Antibody Fv variants against a TonB C-terminal domain protein

A glutamine projects from a helix near the end of the target, a TonB C-terminal domain-containing protein from Alteromonas, and the starting antibody Fv gathers its heavy chain (HC) loops around it. The light chain (LC) covers neighboring strands and the target's final glutamate. All structures and binding changes here come from computational modeling, not measurement.

Target sequence: MKYAFLASVFTLLSFNVHAVDVFGAVEITHLSPEKAERIWEREKQVMPRSPKAMAMKSVRGCSVFKFDVTEEGKVKNLELVSSLPEAKHFKPVKKLIKGWDWKVIEGKAKANEQKLVRLDFCMNRESSESVEAQCKAQTQLACE

Starting design: VH: QVQLVQSGAEVKKPGASVKVSCKASGYTDDAYYVHWVRQAPGQGLEYMGWIFPEDGDTNYAQKFQGRVTMTRDTSISTVYMEVRRLRSDDTAVYYCATISPNRSVWGQGTLVTVSS VL: DIVMTQSPSSLSASVGDRVTITCRASQNLKINLHWYQHEPGKAPKLLIYAVYVLAGGVTSRFSGSGSGTDFTLTISTLQPEDFATYYCLQMKGATLTFGGGTKVDIK

Modelled complex:
């Protein structure tokens, strides 16, 4: 009957467990083109959240996507080229990327641009600061 | 904006130890890996290992296990690489570097000469 | 450790020549293969990352190709500043591994 005696303690642990799931903003690394050569940028610079299907399964890791932004600003030829863990875990990310709106960077002429973009997904049961640091360190490692 | 500055050249006798420092500037925290790479005269680049300054974790290439120790002092944004029981074939230029999948920043190199 | 086999170890070439350097890995690297240029007296310089992506400021005379375990660095039209030693680097493993290097000398 230890759990019955500790009802208030288990209530606090329940609140702690609920409050411990901390999701970081998705870290976006623009592998290609280099900043000076970029033509297209996301219209809204808000850091994306993990797709719901991934968050519900506590998916952590990274994915690298290759795609074109056409002269019309549309995403084409979207391909997952690398990930850790396996590719199946990152299928929801394709919809996230296809949902981005693109604008031409000031001073650039519209043209087709191939992008290589890495997205890192981090969560822990500590703090926002801890998750952010974890994710920045993760971006420095290979994304198999 | 980011850079790595290493300690100066050293001359050592066989059996001694050498400790090379690598000071980082322009980094906003200690959440970056510092790698060590050396090049002996007439040889290629040889990877030694890494340290993660934030928590002090290390990983050494198999050849250097047991002879190399990497440490840090986060208060001055500096990492150290020590080679013990020096031999003449440890004569090399030693580099620290921050290496990521799309960027690298290298220190200027430190010549360590081991001679009797 | 992942073993990297780079060939040739050296070559002689003239300005204007096309140069090819190969690298083979002991396991599939996916995109975790990079190329470095190293001039005597300087720190190594990142030339190409993720197999084929030119690093910032690198001339388009350089290109990378390959997949899996076999990779190639190509210099389309060799210039005087390209005489250096070139290294492939794998970044998949917990420890990184350089290839043995290819010294490109003037003929």
């Amino acid at each position: 009957m230890k759990y019955a005696f500790l009802a208030s303690v288990f209530t606090l642990l329940s609140f702690n467990v609920h409050a411990v799931d901390v999701f970081g903003a998705v870290e976006i690394t623009h592998l290609s083109p280099e900043k000076a050569e970029r033509i297209w940028e996301r219209e809204k610079q808000v850091m994306p959240r993990s797709p719901k299907a991934m968050a519900m399964k506590s998916v952590r890791g990274c994915s690298v996507f290759k795609f074109d932004v056409t002269e019309e600003g549309k995403v084409k030829n979207l391909e997952l080229v690398s990930s850790l863990p396996e590719a199946k875990h990152f299928k929801p990310v394709k919809k996230l990327i296809k949902g981005w709106d693109w604008k031409v960077i000031e001073g650039k002429a519209k043209a087709n641009e191939q992008k290589l973009v890495r997205l890192d997904f981090c969560m822990n049961r500590e703090s926002s600061e801890s998750v952010e640091a974890q994710c920045k360190a993760q971006t420095q490692l290979a994304c198999e | 904006q980011v850079q790595l500055v290493q300690s100066g050249a050293e001359v050592k006798k066989p059996g001694a130890s050498v400790k090379v420092s690598c000071k980082a500037s322009g980094y906003t925290d200690d959440a970056y890996y510092v790698h060590w790479v050396r090049q002996a005269p007439g040889q290629g680049l040889e990877y030694m290992g890494w340290i993660f300054p934030e928590d002090g974790d290390t990983n050494y290439a198999q050849k250097f296990q047991g002879r190399v120790t990497m440490t840090r002092d986060t208060s001055i944004s500096t990492v150290y690489m020590e080679v013990r029981r020096l031999r003449s074939d440890d004569t090399a230029v030693y580099y620290c570097a921050t290496i990521s999948p799309n960027r690298s920043v290298w220190g200027q190199g430190t010549l360590v000469t081991v001679s009797s | 450790d992942i073993v990297m086999t780079q060939s040739p170890s050296s070559l002689s070439a003239s300005v204007g020549d096309r140069v090819t350097i190969t690298c083979r890995a002991s396991q599939n690297l996916k995109i975790n293969l990079h190329w470095y240029q190293h001039e005597p007296g300087k720190a190594p310089k990142l030339l190409i990352y993720a197999v084929y992506v030119l690093a910032g400021g690198v001339t388009s005379r350089f290109s990378g190709s390959g997949s899996g375990t076999d990779f190639t660095l190509t210099i389309s039209t060799l210039q005087p500043e390209d005489f250096a030693t070139y290294y492939c680097l794998q970044m998949k493993g917990a420890t990184l591994t350089f290839g043995g290097g290819t010294k490109v000398d003037i003929k």

Numbering is sequential along each chain. The glutamine is target Q140, met by HC A31, Y32, Y33, S100 and P101, and the glutamate is target E144, met by LC K30 and K92. The starting design is the first running best.

1. With HC A31V in place, the binder is predicted to outperform the running best. The alanine, in CDR-H1, makes a backbone hydrogen bond to target Q140. The valine holds no lasting contact with the target, but its neighbor HC Y32 now rests against target A137. The branched side chain may help indirectly, by settling the loop so that the tyrosine meets the helix. The mutation is carried forward.

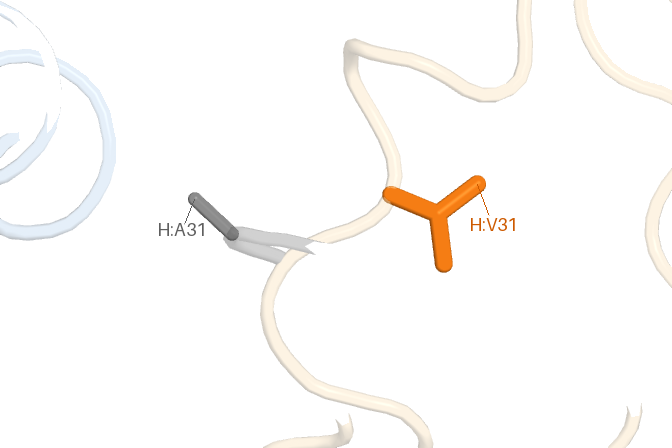
HC A31V, with the old binder laid onto the new pose and no target residue close enough to draw; close-ups show the old side chain in gray, the new one in orange and target residues in blue. Only one of the repeated predictions is pictured each time, with dashes for its possible hydrogen bonds; a bond that most other predictions lack is treated as absent in the text.

2. HC S100I is worth a look, because it sharply impairs predicted binding. The serine, in CDR-H3, lies against target Q140, and with isoleucine the model cannot place the binder reliably. A larger, purely hydrocarbon side chain probably suits this spot beside a polar amide poorly. HC S100 stays.

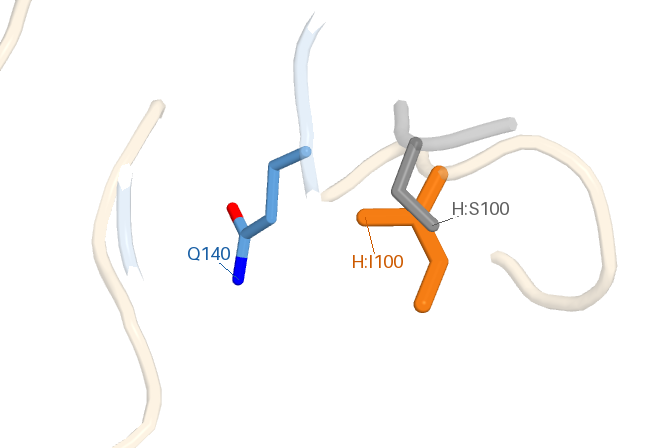
HC S100I beside target Q140.

3. What is modeled in this case is LC K92E, and it appears to weaken binding severely. The lysine, in CDR-L3, lies along target E144 and forms a salt bridge with it. The variant has no dependable bound arrangement. Reversing the charge puts one carboxylate near another, so repulsion is a likely cause. The lysine is retained.

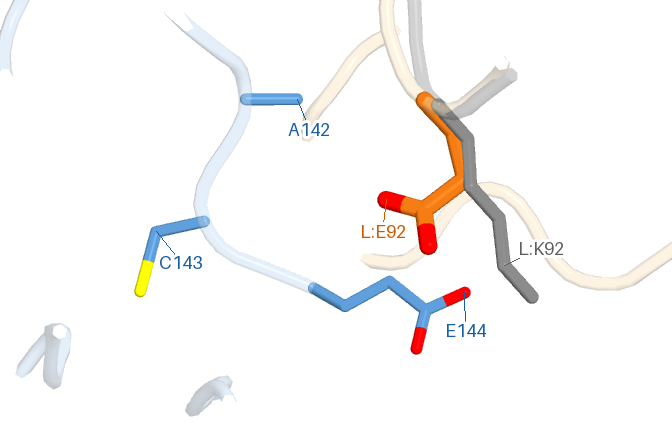
LC K92E near target A142, C143 and E144, with the variant laid onto the earlier design's pose.

4. Shown here is the binder carrying HC F52I, which falls far below the running best in predicted binding. The phenylalanine, in CDR-H2, covers target A137 on the helix, and after the mutation the docking becomes uncertain. Isoleucine is also hydrophobic, which suggests that the reach or flat face of the ring matters for covering so small a residue. The mutation is dropped.

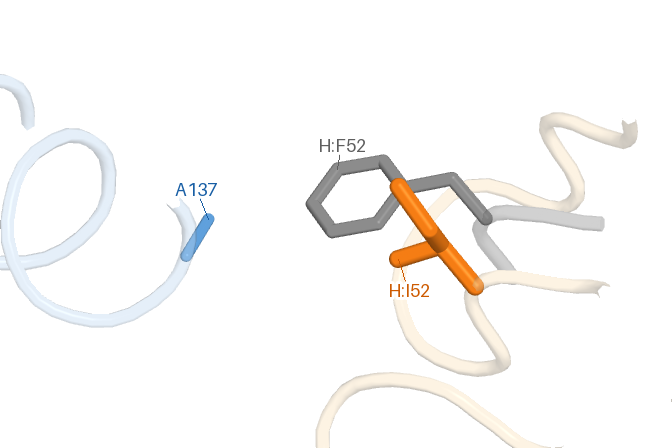
HC F52I beside target A137.

5. With LC G56D in place, the binder is predicted to underperform the running best by a wide margin. The glycine, in CDR-L2, only grazes target E34, and the aspartate variant yields no trustworthy complex. An added negative charge may repel that glutamate, or the loop may need the backbone freedom of glycine. LC G56 stays.

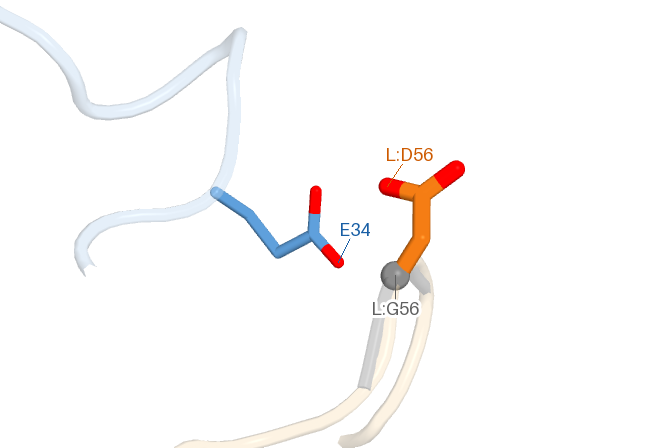
LC G56D near target E34.

6. LC L54R is worth a look, because it improves predicted binding. The leucine, also in CDR-L2, has only marginal contact with target E34. The arginine brushes both E34 and E37 of the target, without a defined salt bridge. Such light contacts explain little on their own, but a positive charge near two glutamates plausibly adds longer-range attraction. The mutation joins HC A31V in the running best.

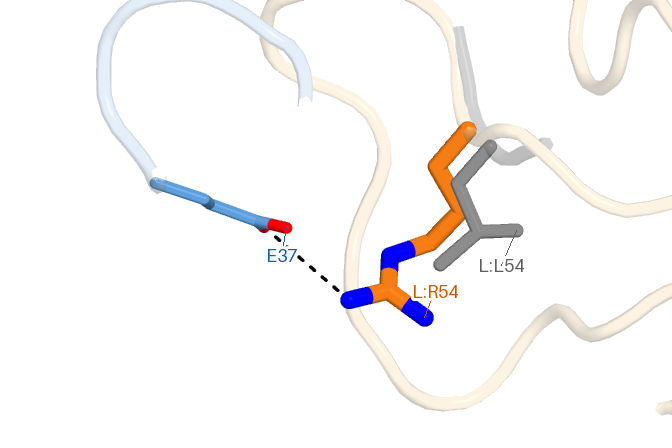
LC L54R near target E37.

7. What is modeled in this case is HC S100I again, now alongside LC R54, and it appears to impair binding heavily. The serine still sits against target Q140, and the isoleucine again leaves the binder without a credible placement. The arginine on the other chain evidently does not offset the apparent mismatch here. The serine is retained.

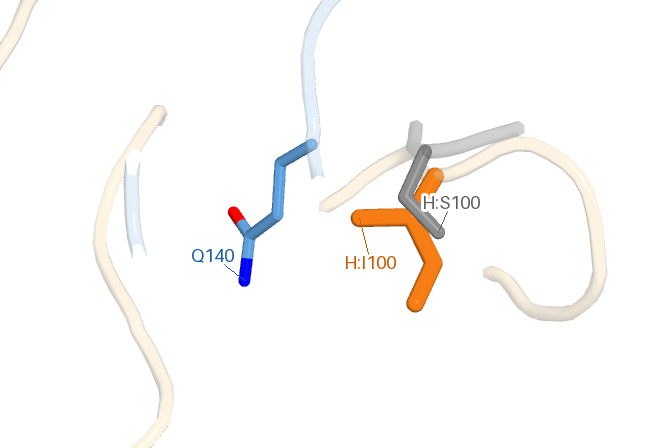
HC S100I beside target Q140, in the binder carrying LC R54.

8. Shown here is the binder carrying HC I99A, which greatly underperforms the running best in predicted binding. The isoleucine, in CDR-H3, makes only glancing contact with target Q140, yet with alanine the model finds no convincing complex. That small contact does not account for the loss. The side chain may instead brace the loop that presents HC S100 and P101. The mutation is dropped.

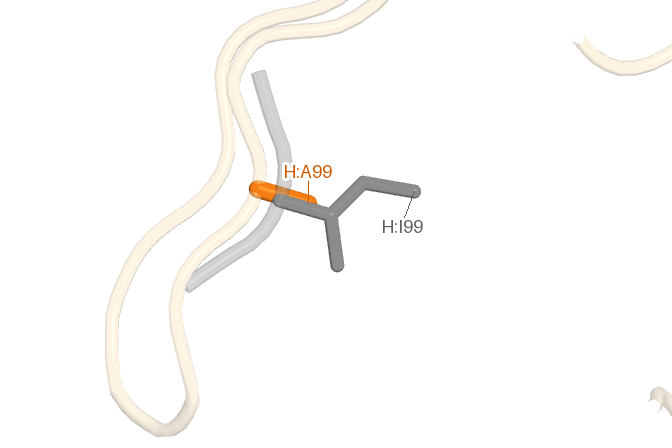
HC I99A, with no target residue close enough to draw.

9. With LC N32S in place, the binder is predicted to outperform the running best. The asparagine, in CDR-L1, only skims target A142, C143 and E144. The serine fits against E144 and hydrogen bonds to it, with a backbone hydrogen bond as well. LC K30 and I31 each gain a backbone hydrogen bond to the same glutamate. The shorter side chain seems to let E144 nestle into the loop, where several polar groups can hold it. The mutation is carried forward.

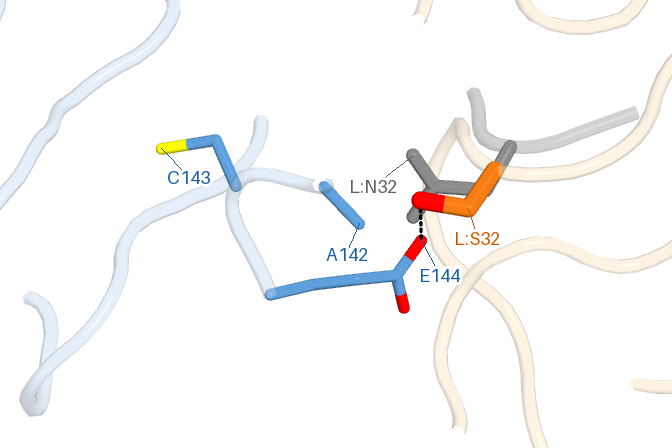
LC N32S beside target A142, C143 and E144.

10. LC V53F is worth a look, because it strongly impairs predicted binding. The valine, in CDR-L2, rests on target S32. The phenylalanine keeps that contact and reaches target L116, but the framework residue LC Y49 loses both its hydrogen bond and its packing with target E34. The ring may crowd this part of the interface, costing more than the new hydrophobic contact returns. LC V53 stays.

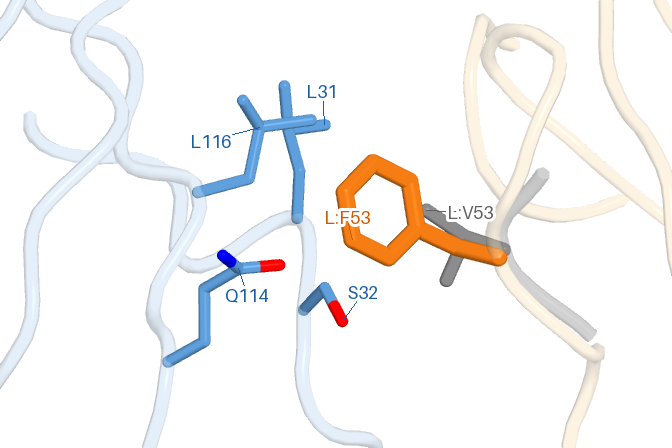
LC V53F among target L31, S32, Q114 and L116.

11. What is modeled in this case is LC I31L, and it appears to leave binding essentially unaffected. The isoleucine, in CDR-L1, contacts target V64 and makes a backbone hydrogen bond to target E144. Leucine preserves both and also reaches target V81 and L116. Either aliphatic shape seems to suit this hydrophobic patch on the strands, and the wider contact brings no clear gain. The isoleucine is retained.

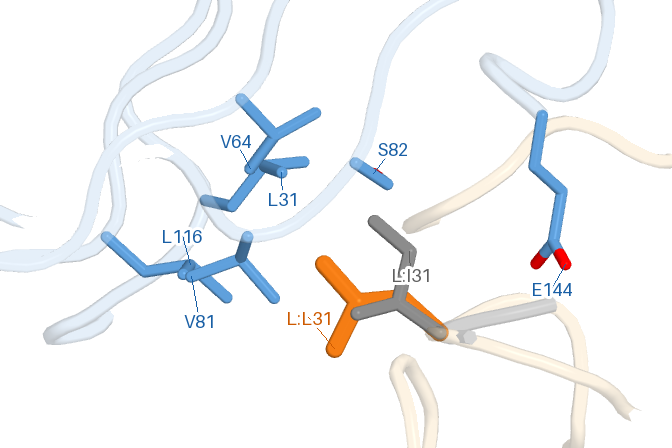
LC I31L with nearby target residues, including V64, V81, L116 and E144.

12. Shown here is the binder carrying LC N28L, which roughly matches the running best in predicted binding. Asparagine and leucine alike sit at the fringe of target E144. This CDR-L1 position is probably too peripheral for the switch from polar to hydrophobic to matter. The mutation is not kept.

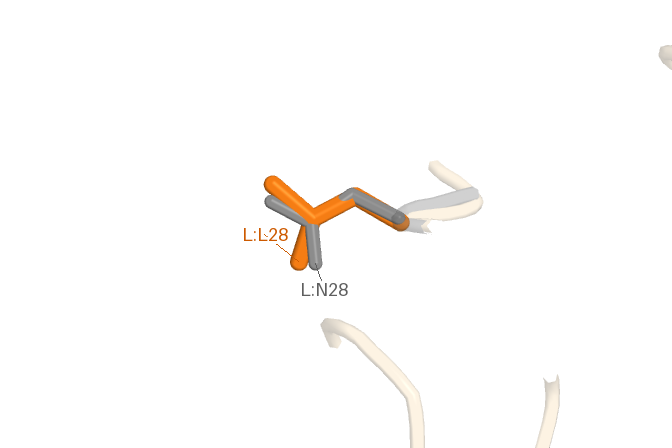
LC N28L, with no target residue close enough to draw.

13. With HC S100T in place, the binder is predicted to perform about as well as the running best. Threonine lies against target Q140 as serine does. HC D30 gains a backbone hydrogen bond to Q140, while HC Y33 loses its packing against it. The site appears to accept an extra methyl group with the hydroxyl preserved, and the neighboring changes may cancel. The serine stays.

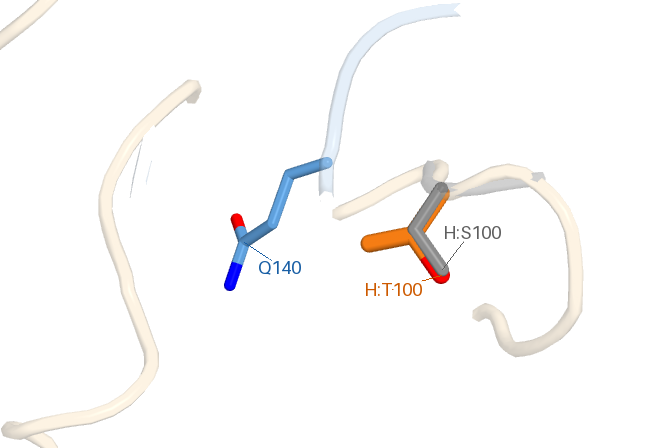
HC S100T beside target Q140.

14. HC S100D is worth a look, because it markedly impairs predicted binding. Unlike serine, the aspartate keeps no stable contact with target Q140 or any other target residue, and the binder shifts position. HC P101 comes away from target L141, and LC Y49 no longer packs against target E34. A charge is probably costly to enclose here. Together with the isoleucine and threonine variants, this suggests a preference for a small, neutral side chain with a hydroxyl. The mutation is dropped.

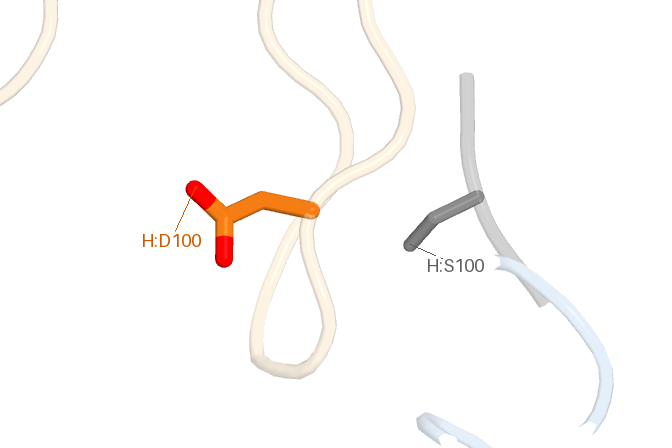
HC S100D, with the old binder laid onto the new pose and no target residue close enough to draw.

The best design overall is variant 9, which combines HC A31V, LC L54R and LC N32S. It is predicted to bind far better than the starting design, and its interface is modeled with confidence.

Final design: VH: QVQLVQSGAEVKKPGASVKVSCKASGYTDDVYYVHWVRQAPGQGLEYMGWIFPEDGDTNYAQKFQGRVTMTRDTSISTVYMEVRRLRSDDTAVYYCATISPNRSVWGQGTLVTVSS VL: DIVMTQSPSSLSASVGDRVTITCRASQNLKISLHWYQHEPGKAPKLLIYAVYVRAGGVTSRFSGSGSGTDFTLTISTLQPEDFATYYCLQMKGATLTFGGGTKVDIK

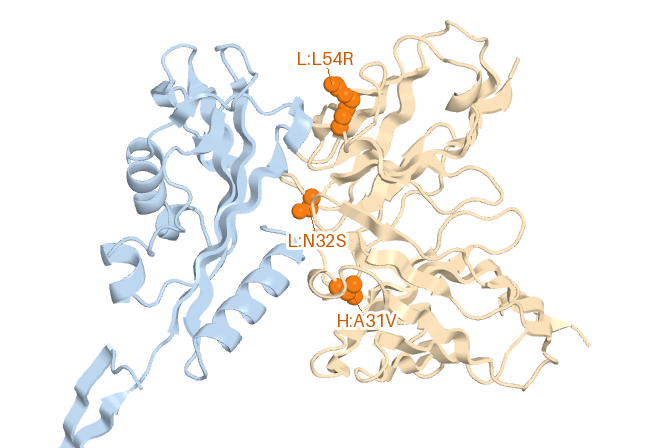
The whole final complex, with the target in pale blue, the binder in pale orange and the side chains that differ from the start as orange spheres.

On the target's helix, the predictions favor aromatic cover around a small polar residue. HC Y32, Y33 and F52 together cover target K136, A137, Q140 and L141, while HC P101 and a serine or threonine at HC 100 meet Q140. Valine is preferred to alanine at HC 31, and isoleucine to alanine at HC 99, though neither has much direct contact.

At target E144, they favor serine at LC 32, backbone hydrogen bonds from CDR-L1 and lysine at LC 92, which still lies against the glutamate in the final model, though without its initial salt bridge. Across the strands, they favor isoleucine or leucine at LC 31 over target V64 and a compact valine at LC 53 against target S32. LC Y49 holds target L31 and E34, HC N102 also meets target L31, and arginine suits LC 54, near target E34 and E37.

The predictions argue against acidic residues at LC 56, LC 92 and HC 100, a bulky hydrophobic residue at HC 100 or LC 53, and trimming HC F52 or I99.